# Fitting a nanobody to a strand and its flanking helices on a RelE/StbE toxin

A site that combines a β-strand with neighbouring helices poses a mixed chemical problem: backbone groups need hydrogen-bond partners, while hydrophobic side chains need covering without stranding nearby charges. Here the target was a type II toxin-antitoxin mRNA interferase toxin of the RelE/StbE family, from Turicimonas. All structures and binding outcomes described here were predicted by computation, and none was measured.

Target: MLNLEITNSFKKDLKTCRRRNLDIQKLDYVFQKLLQEEDVSLFKDHALIGNWINHRELHIQSDWLLIYIKTSESIIAVRTGSHADLFETQHH

Starting nanobody: QVQLQESGGGLVQAGGSLRLSCTTSGRTSSVKAMSWFRQAPGEEREFVGAIIIAIGFKYYADSVKGRFTISRDNAKNTFYLQMNSLKTEDTAVYYCAADLRFTIGVRASQYDYWGQGTQVTVSS

Co-folded model of the target and the binder:
Amino acid sequence: MLNLEITNSFKKDLKTCRRRNLDIQKLDYVFQKLLQEEDVSLFKDHALIGNWINHRELHIQSDWLLIYIKTSESIIAVRTGSHADLFETQHH
Amino acid sequence: QVQLQESGGGLVQAGGSLRLSCTTSGRTSSVKAMSWFRQAPGEEREFVGAIIIAIGFKYYADSVKGRFTISRDNAKNTFYLQMNSLKTEDTAVYYCAADLRFTIGVRASQYDYWGQGTQVTVSS
């Protein structure tokens, strides 16, 4: 069982997700899977590259992403939201 | 400078329920996460469950999942552990621990702020 850490950016992102009425129970389920080191391949989990080196991304649902770091001891939740929220400001 | 005090322990029959309280004082706004641990005689402190306060995320050990629930009352600086369907294996001293970071640590060594504990005894 891994530790969980969240960033200030994740906390702000989650407020936006709540305002959009996204189902937070789906995020809680994903966290449970990650903390138990269970298989998350059904969420299209994959490593990111470039500016996101050492980060992973998965899809909580079709337009709802989680960006996180996995270490030997911890899951660090870095960002969450739509693809537009997370990537389009970096790719103009 | 965070002080923690558990209360609400006691003797209860198996299948019964009990609610523990953890009251925080001092720099209470600095508390970002709260965890419950328990210790049976001759054993190390075992993770029971935790909450990251700002996002309301709750996490429980498999042994208590579905039976125990963490909640809080901001107005009273108090966290609760509602324990239902109690088993004799739940007999332990229960501790609350606080983290000043947005972190759920599952090992007791990761916490600097502890209560003194409250005894829960589940009889068959």

Numbering runs sequentially along each chain, not by an antibody scheme. A script made each candidate from the parent sequence, meaning the best nanobody up to that point.

## 1. V106->K

Binder V106, in CDR3, lay against target M1 and made a backbone hydrogen bond to target N3. Lysine gave a better predicted binder, which became the parent sequence. K106 kept the M1 contact but lost the hydrogen bond, and binder I104 now reached M1 too. Lysine's methylenes may preserve packing while its charge stays solvated.

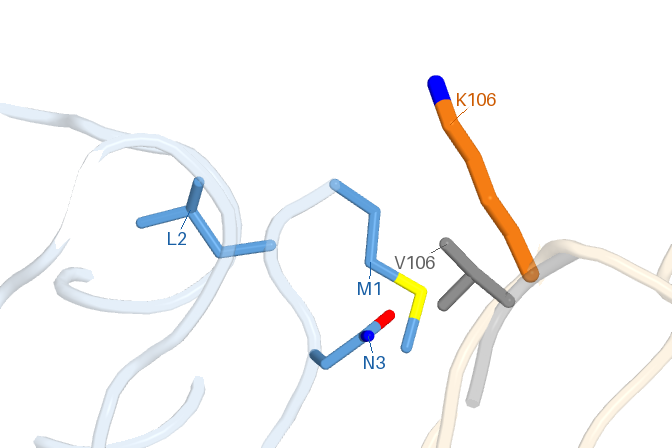
V106->K beside target M1, L2 and N3, with the old side chain gray, the new one orange and target residues blue. Only one of the repeated predictions is pictured each time, with dashes for its possible hydrogen bonds; only those that persist from model to model count as bonds in the text.

## 2. I55->L

In CDR2, I55 touched target I6 and L14, with a backbone hydrogen bond to R18. The leucine candidate was expected to be a much weaker binder. It still met I6 and L14, but the hydrogen bond disappeared. Binder A54 left target K11, and binder F57 traded target L4 and L35 for I24 and L27. Moving the side-chain branch apparently displaced the loop.

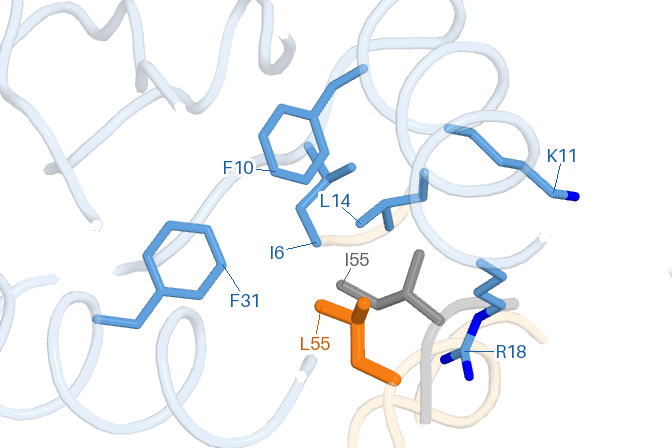
I55->L among target I6, K11, L14 and R18.

## 3. F57->D

The ring of CDR2 residue F57 bridged target strand residue L4 and helix residues D28, F31 and L35. Aspartate made a far poorer predicted binder. No reliable binding pose emerged, plausibly because a short carboxylate cannot cover this hydrophobic patch and would sit near the acidic D28.

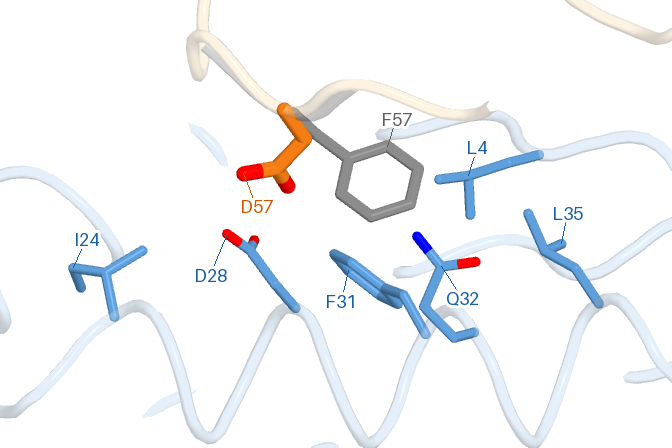
F57->D laid onto the parent's pose, with target L4, D28, F31 and L35.

## 4. I52->V and T103->A

Binder I52, in CDR2, rested on target L4 and I6, while T103 in CDR3 only grazed target L4 and E5. Together the substitutions gave a poorer predicted binder. V52 scarcely reached I6, A103 settled against E5, and binder I104 lost target M1. Thinner coverage of the strand could explain this, though neither substitution was tested alone.

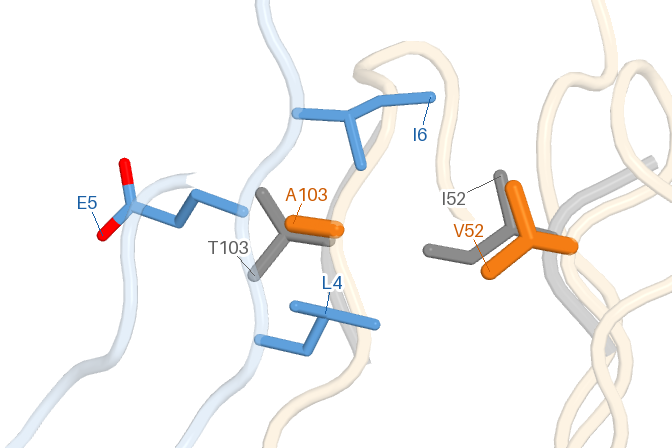
I52->V and T103->A along target L4, E5 and I6.

## 5. I55->V

This substitution removed a carbon from binder I55, which sat against target I6 and L14 and hydrogen-bonded to R18. A much weaker binder was predicted. Valine retained those contacts, although binder I104 lost target M1 and binder R107 lost a salt bridge to target E73. The local contacts do not explain so large a penalty.

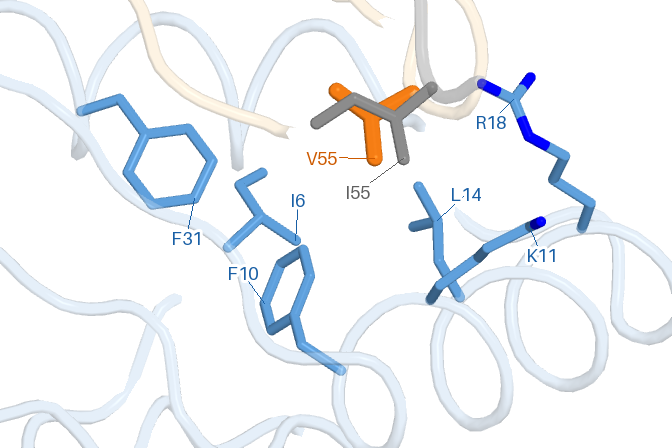
I55->V with target I6, L14 and R18.

## 6. F57->I

Isoleucine replaced the binder ring that covered target L4, D28, F31 and L35. This candidate was a far poorer predicted binder and could not be placed with confidence. Hydrophobicity alone therefore seemed insufficient, and spanning strand and helix may take a broad, flat ring.

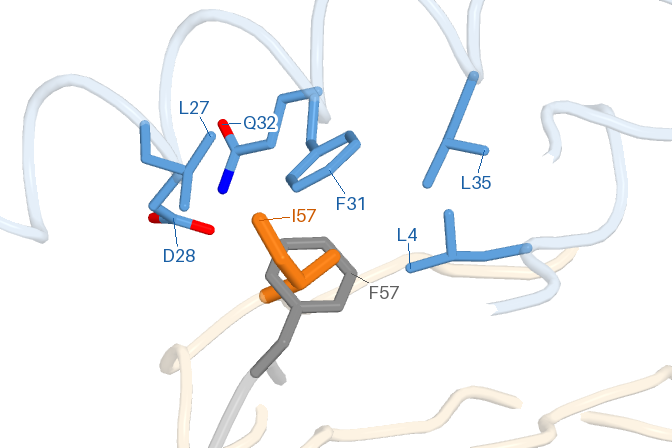
F57->I near target L4, D28, F31 and L35.

## 7. A54->Q

The small A54 of CDR2 leaned on target K11, a helix residue. With glutamine, the nanobody was expected to be a weaker binder. Q54 kept that contact and added a hydrogen bond to K11, which perhaps failed to repay the cost of desolvating and ordering flexible side chains.

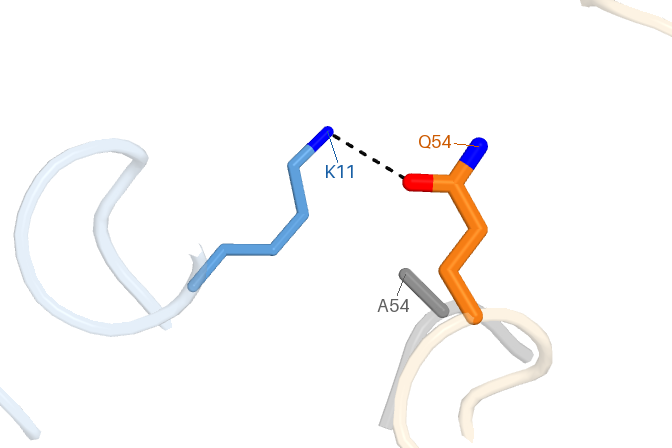
A54->Q next to target K11.

## 8. I55->V and F102->I

Binder I55 contacted target I6, L14 and R18. F102, in CDR3, paired its backbone with that of target I6 and lay against I6 and K11. The double substitution produced a far poorer predicted binder, with no dependable pose. Valine at 55 had already been very costly alone, so the effect of isoleucine at 102 remained unknown.

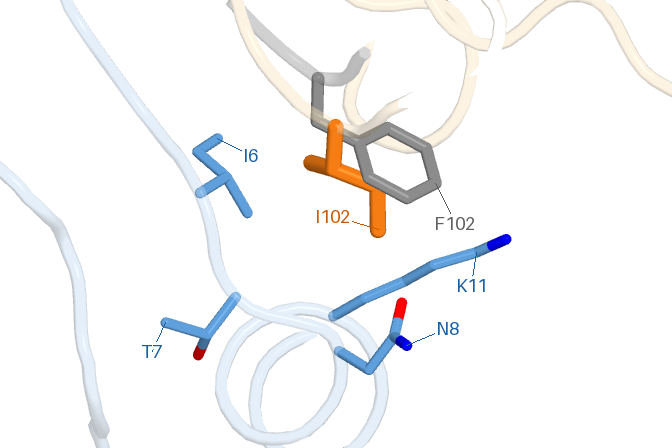
F102->I beside target I6, T7, N8 and K11.

## 9. I52->Y

Here tyrosine replaced binder I52, which covered target L4 and I6. The expectation was a much weaker binder. The model found no convincing arrangement, suggesting that a long ring with a polar tip did not fit against the strand.

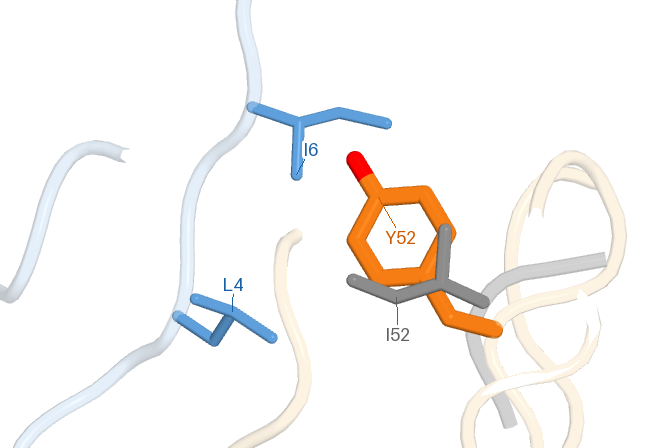
I52->Y with target L4 and I6.

## 10. I104->F

CDR3 residue I104 touched target M1 and shared a main-chain hydrogen bond with target L4. Phenylalanine yielded a far poorer predicted binder. Its placement on the target was uncertain, but the extra bulk may have prevented the close approach that backbone pairing requires.

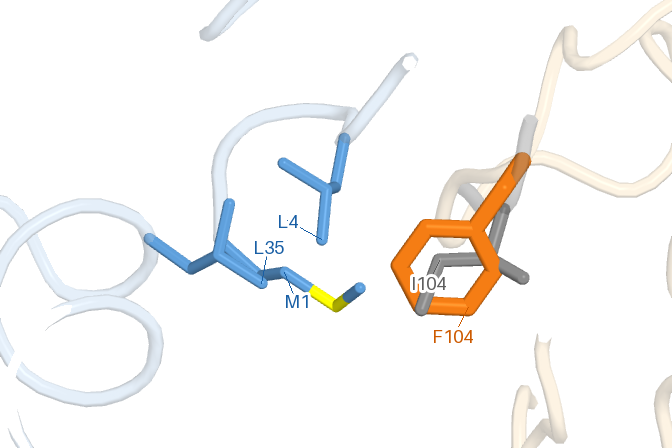
I104->F laid onto the parent's pose, with target M1, L4 and L35.

## 11. A33->S and T103->V

Binder A33, in CDR1, had no persistent target contact, and T103 merely brushed target L4 and E5. This pair was expected to make a stronger binder, and both substitutions entered the parent sequence. S33 still made no steady contact, whereas V103 rested against E5. Valine favors extended backbones and could suit a segment running along a strand, but a contribution from serine could not be excluded.

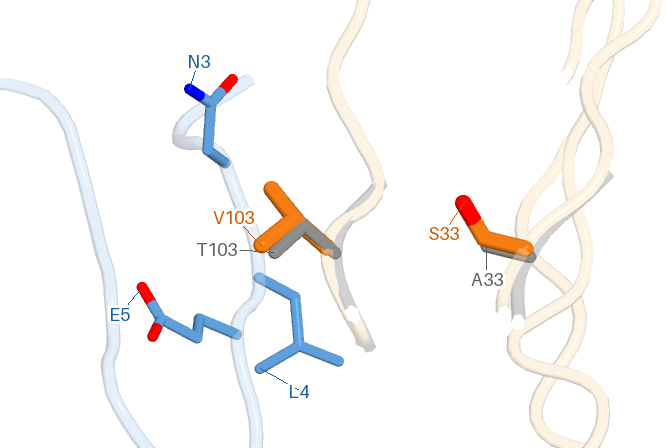
T103->V and A33->S, shown with target N3, L4 and E5.

## 12. F102->M

Binder F102 lay over target I6 and K11 while hydrogen-bonding to the I6 backbone. The methionine candidate was a better predicted binder and was carried forward. M102 preserved those interactions and also reached target N8. Its flexible chain probably followed the junction of strand and helix more closely than a rigid ring could.

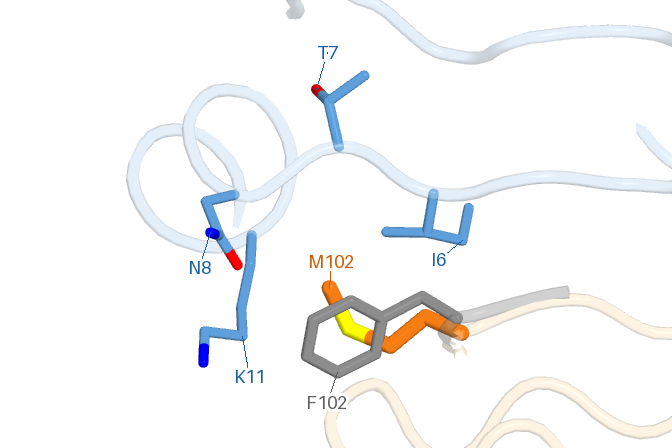
F102->M against target I6, T7, N8 and K11.

## 13. R107->Y

R107 of CDR3 made only glancing contact with target loop residue E73. Predicted binding was about the same with tyrosine, so the parent sequence stood. Y107 had no lasting target contact, and binder I104 lost target M1. The arginine's charge apparently contributed little.

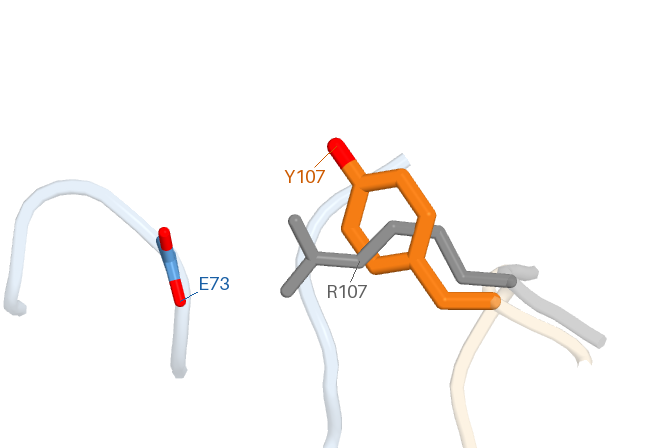
R107->Y with target E73.

## 14. I52->V and M102->Y

Binder I52 covered target L4 and I6, and M102 met target I6, N8 and K11. Changing both gave a far poorer predicted binder. V52 lost L4. Y102 kept the backbone pairing and the I6 and K11 contacts, adding a hydrogen bond to K11 but giving up N8. Either loss of packing might have mattered, and their effects could not be separated.

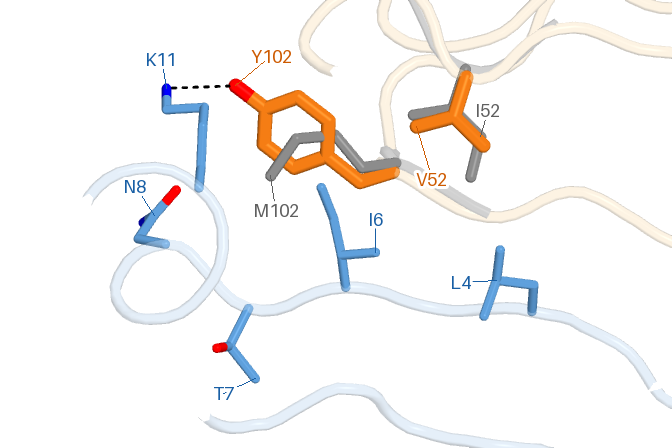
M102->Y and I52->V near target L4, I6, N8 and K11.

## 15. K58->T and D112->H

K58 in CDR2 made a backbone hydrogen bond to target Q32, while D112 in CDR3 had no regular target partner. The candidate was a comparable predicted binder and was not adopted. T58 kept the bond, as a main-chain interaction would allow, and H112 found no partner on the target either.

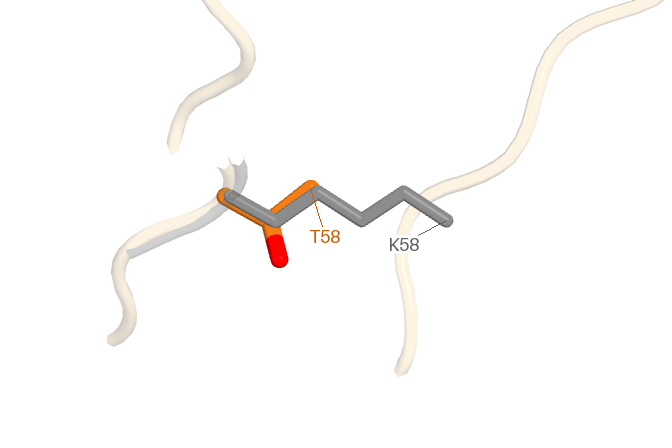
K58->T, with no target residue close enough to draw.

## 16. M34->L

CDR1 residue M34 had no consistent contact with the target. Leucine left predicted binding essentially unchanged, and the parent kept methionine. L34 likewise stayed out of the interface, so this conservative exchange presumably disturbed little.

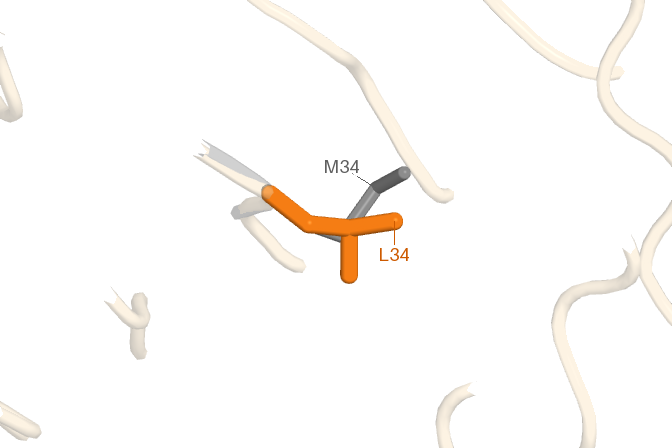
M34->L, with no target residue near enough to show.

## 17. Q110->T

Binder Q110, in CDR3, just skimmed target N3. The threonine candidate was expected to be neither clearly stronger nor weaker, and was set aside. T110 made no steady contact, and binder I104 again slipped off target M1, suggesting that both contacts were dispensable.

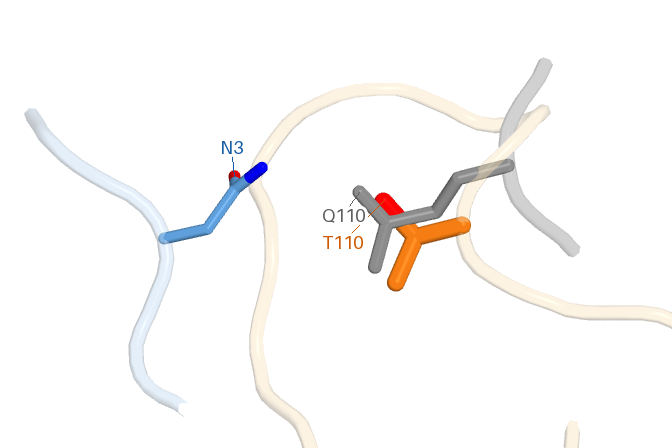
Q110->T with target N3.

## 18. F57->A and K58->R

Binder F57 spanned target L4, D28, F31 and L35, beside the backbone hydrogen bond from K58 to target Q32. These substitutions made a far poorer predicted binder. Neither new residue held a target contact, binder Y59 lost Q32, and binder I104 lost target M1. Removal of the ring is an explanation consistent with the other substitutions at 57, although arginine's share was not isolated.

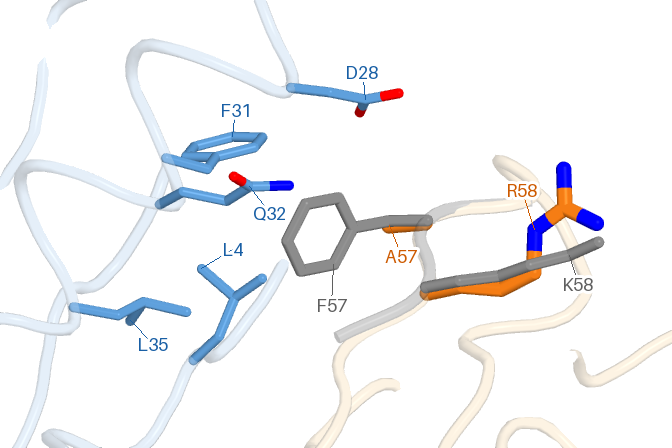
F57->A and K58->R with target L4, D28, F31, Q32 and L35.

## What the predictions favor

The best design was candidate 12, carrying A33->S, F102->M, T103->V and V106->K. It was a far better predicted binder than the starting nanobody, with a confidently modelled interface.

Final nanobody: QVQLQESGGGLVQAGGSLRLSCTTSGRTSSVKSMSWFRQAPGEEREFVGAIIIAIGFKYYADSVKGRFTISRDNAKNTFYLQMNSLKTEDTAVYYCAADLRMVIGKRASQYDYWGQGTQVTVSS

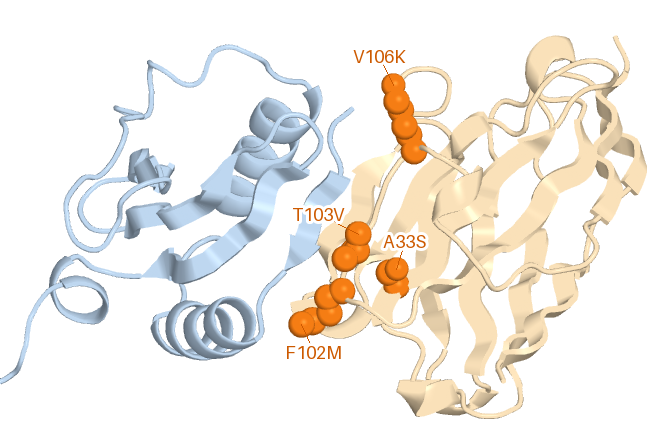
The final complex, with the target pale blue, the binder pale orange and side chains that differ from the start as orange spheres.

In CDR2, the predictions favor closely fitted hydrophobic shapes: isoleucine at 52 over target L4 and I6, isoleucine at 55 against target I6 and L14, and phenylalanine at 57 between strand and helix. Alanine at 54 is preferred to glutamine. Binder F47 and Y59 both meet target M1, and Y59 hydrogen-bonds to target Q36, but neither was varied.

In CDR3, they favor backbone pairing from positions 102 and 104 to target I6 and L4, with flexible methionine at 102, isoleucine at 104 and lysine at 106. Valine at 103 is supported only in combination with serine at 33. Binder positions 34, 58, 107, 110 and 112 tolerated the substitutions tried.

The predictions argue against removing the ring at 57, adding rings at 52 or 104, reshaping 55 even conservatively, or counting on a new hydrogen bond to target K11 to improve binding.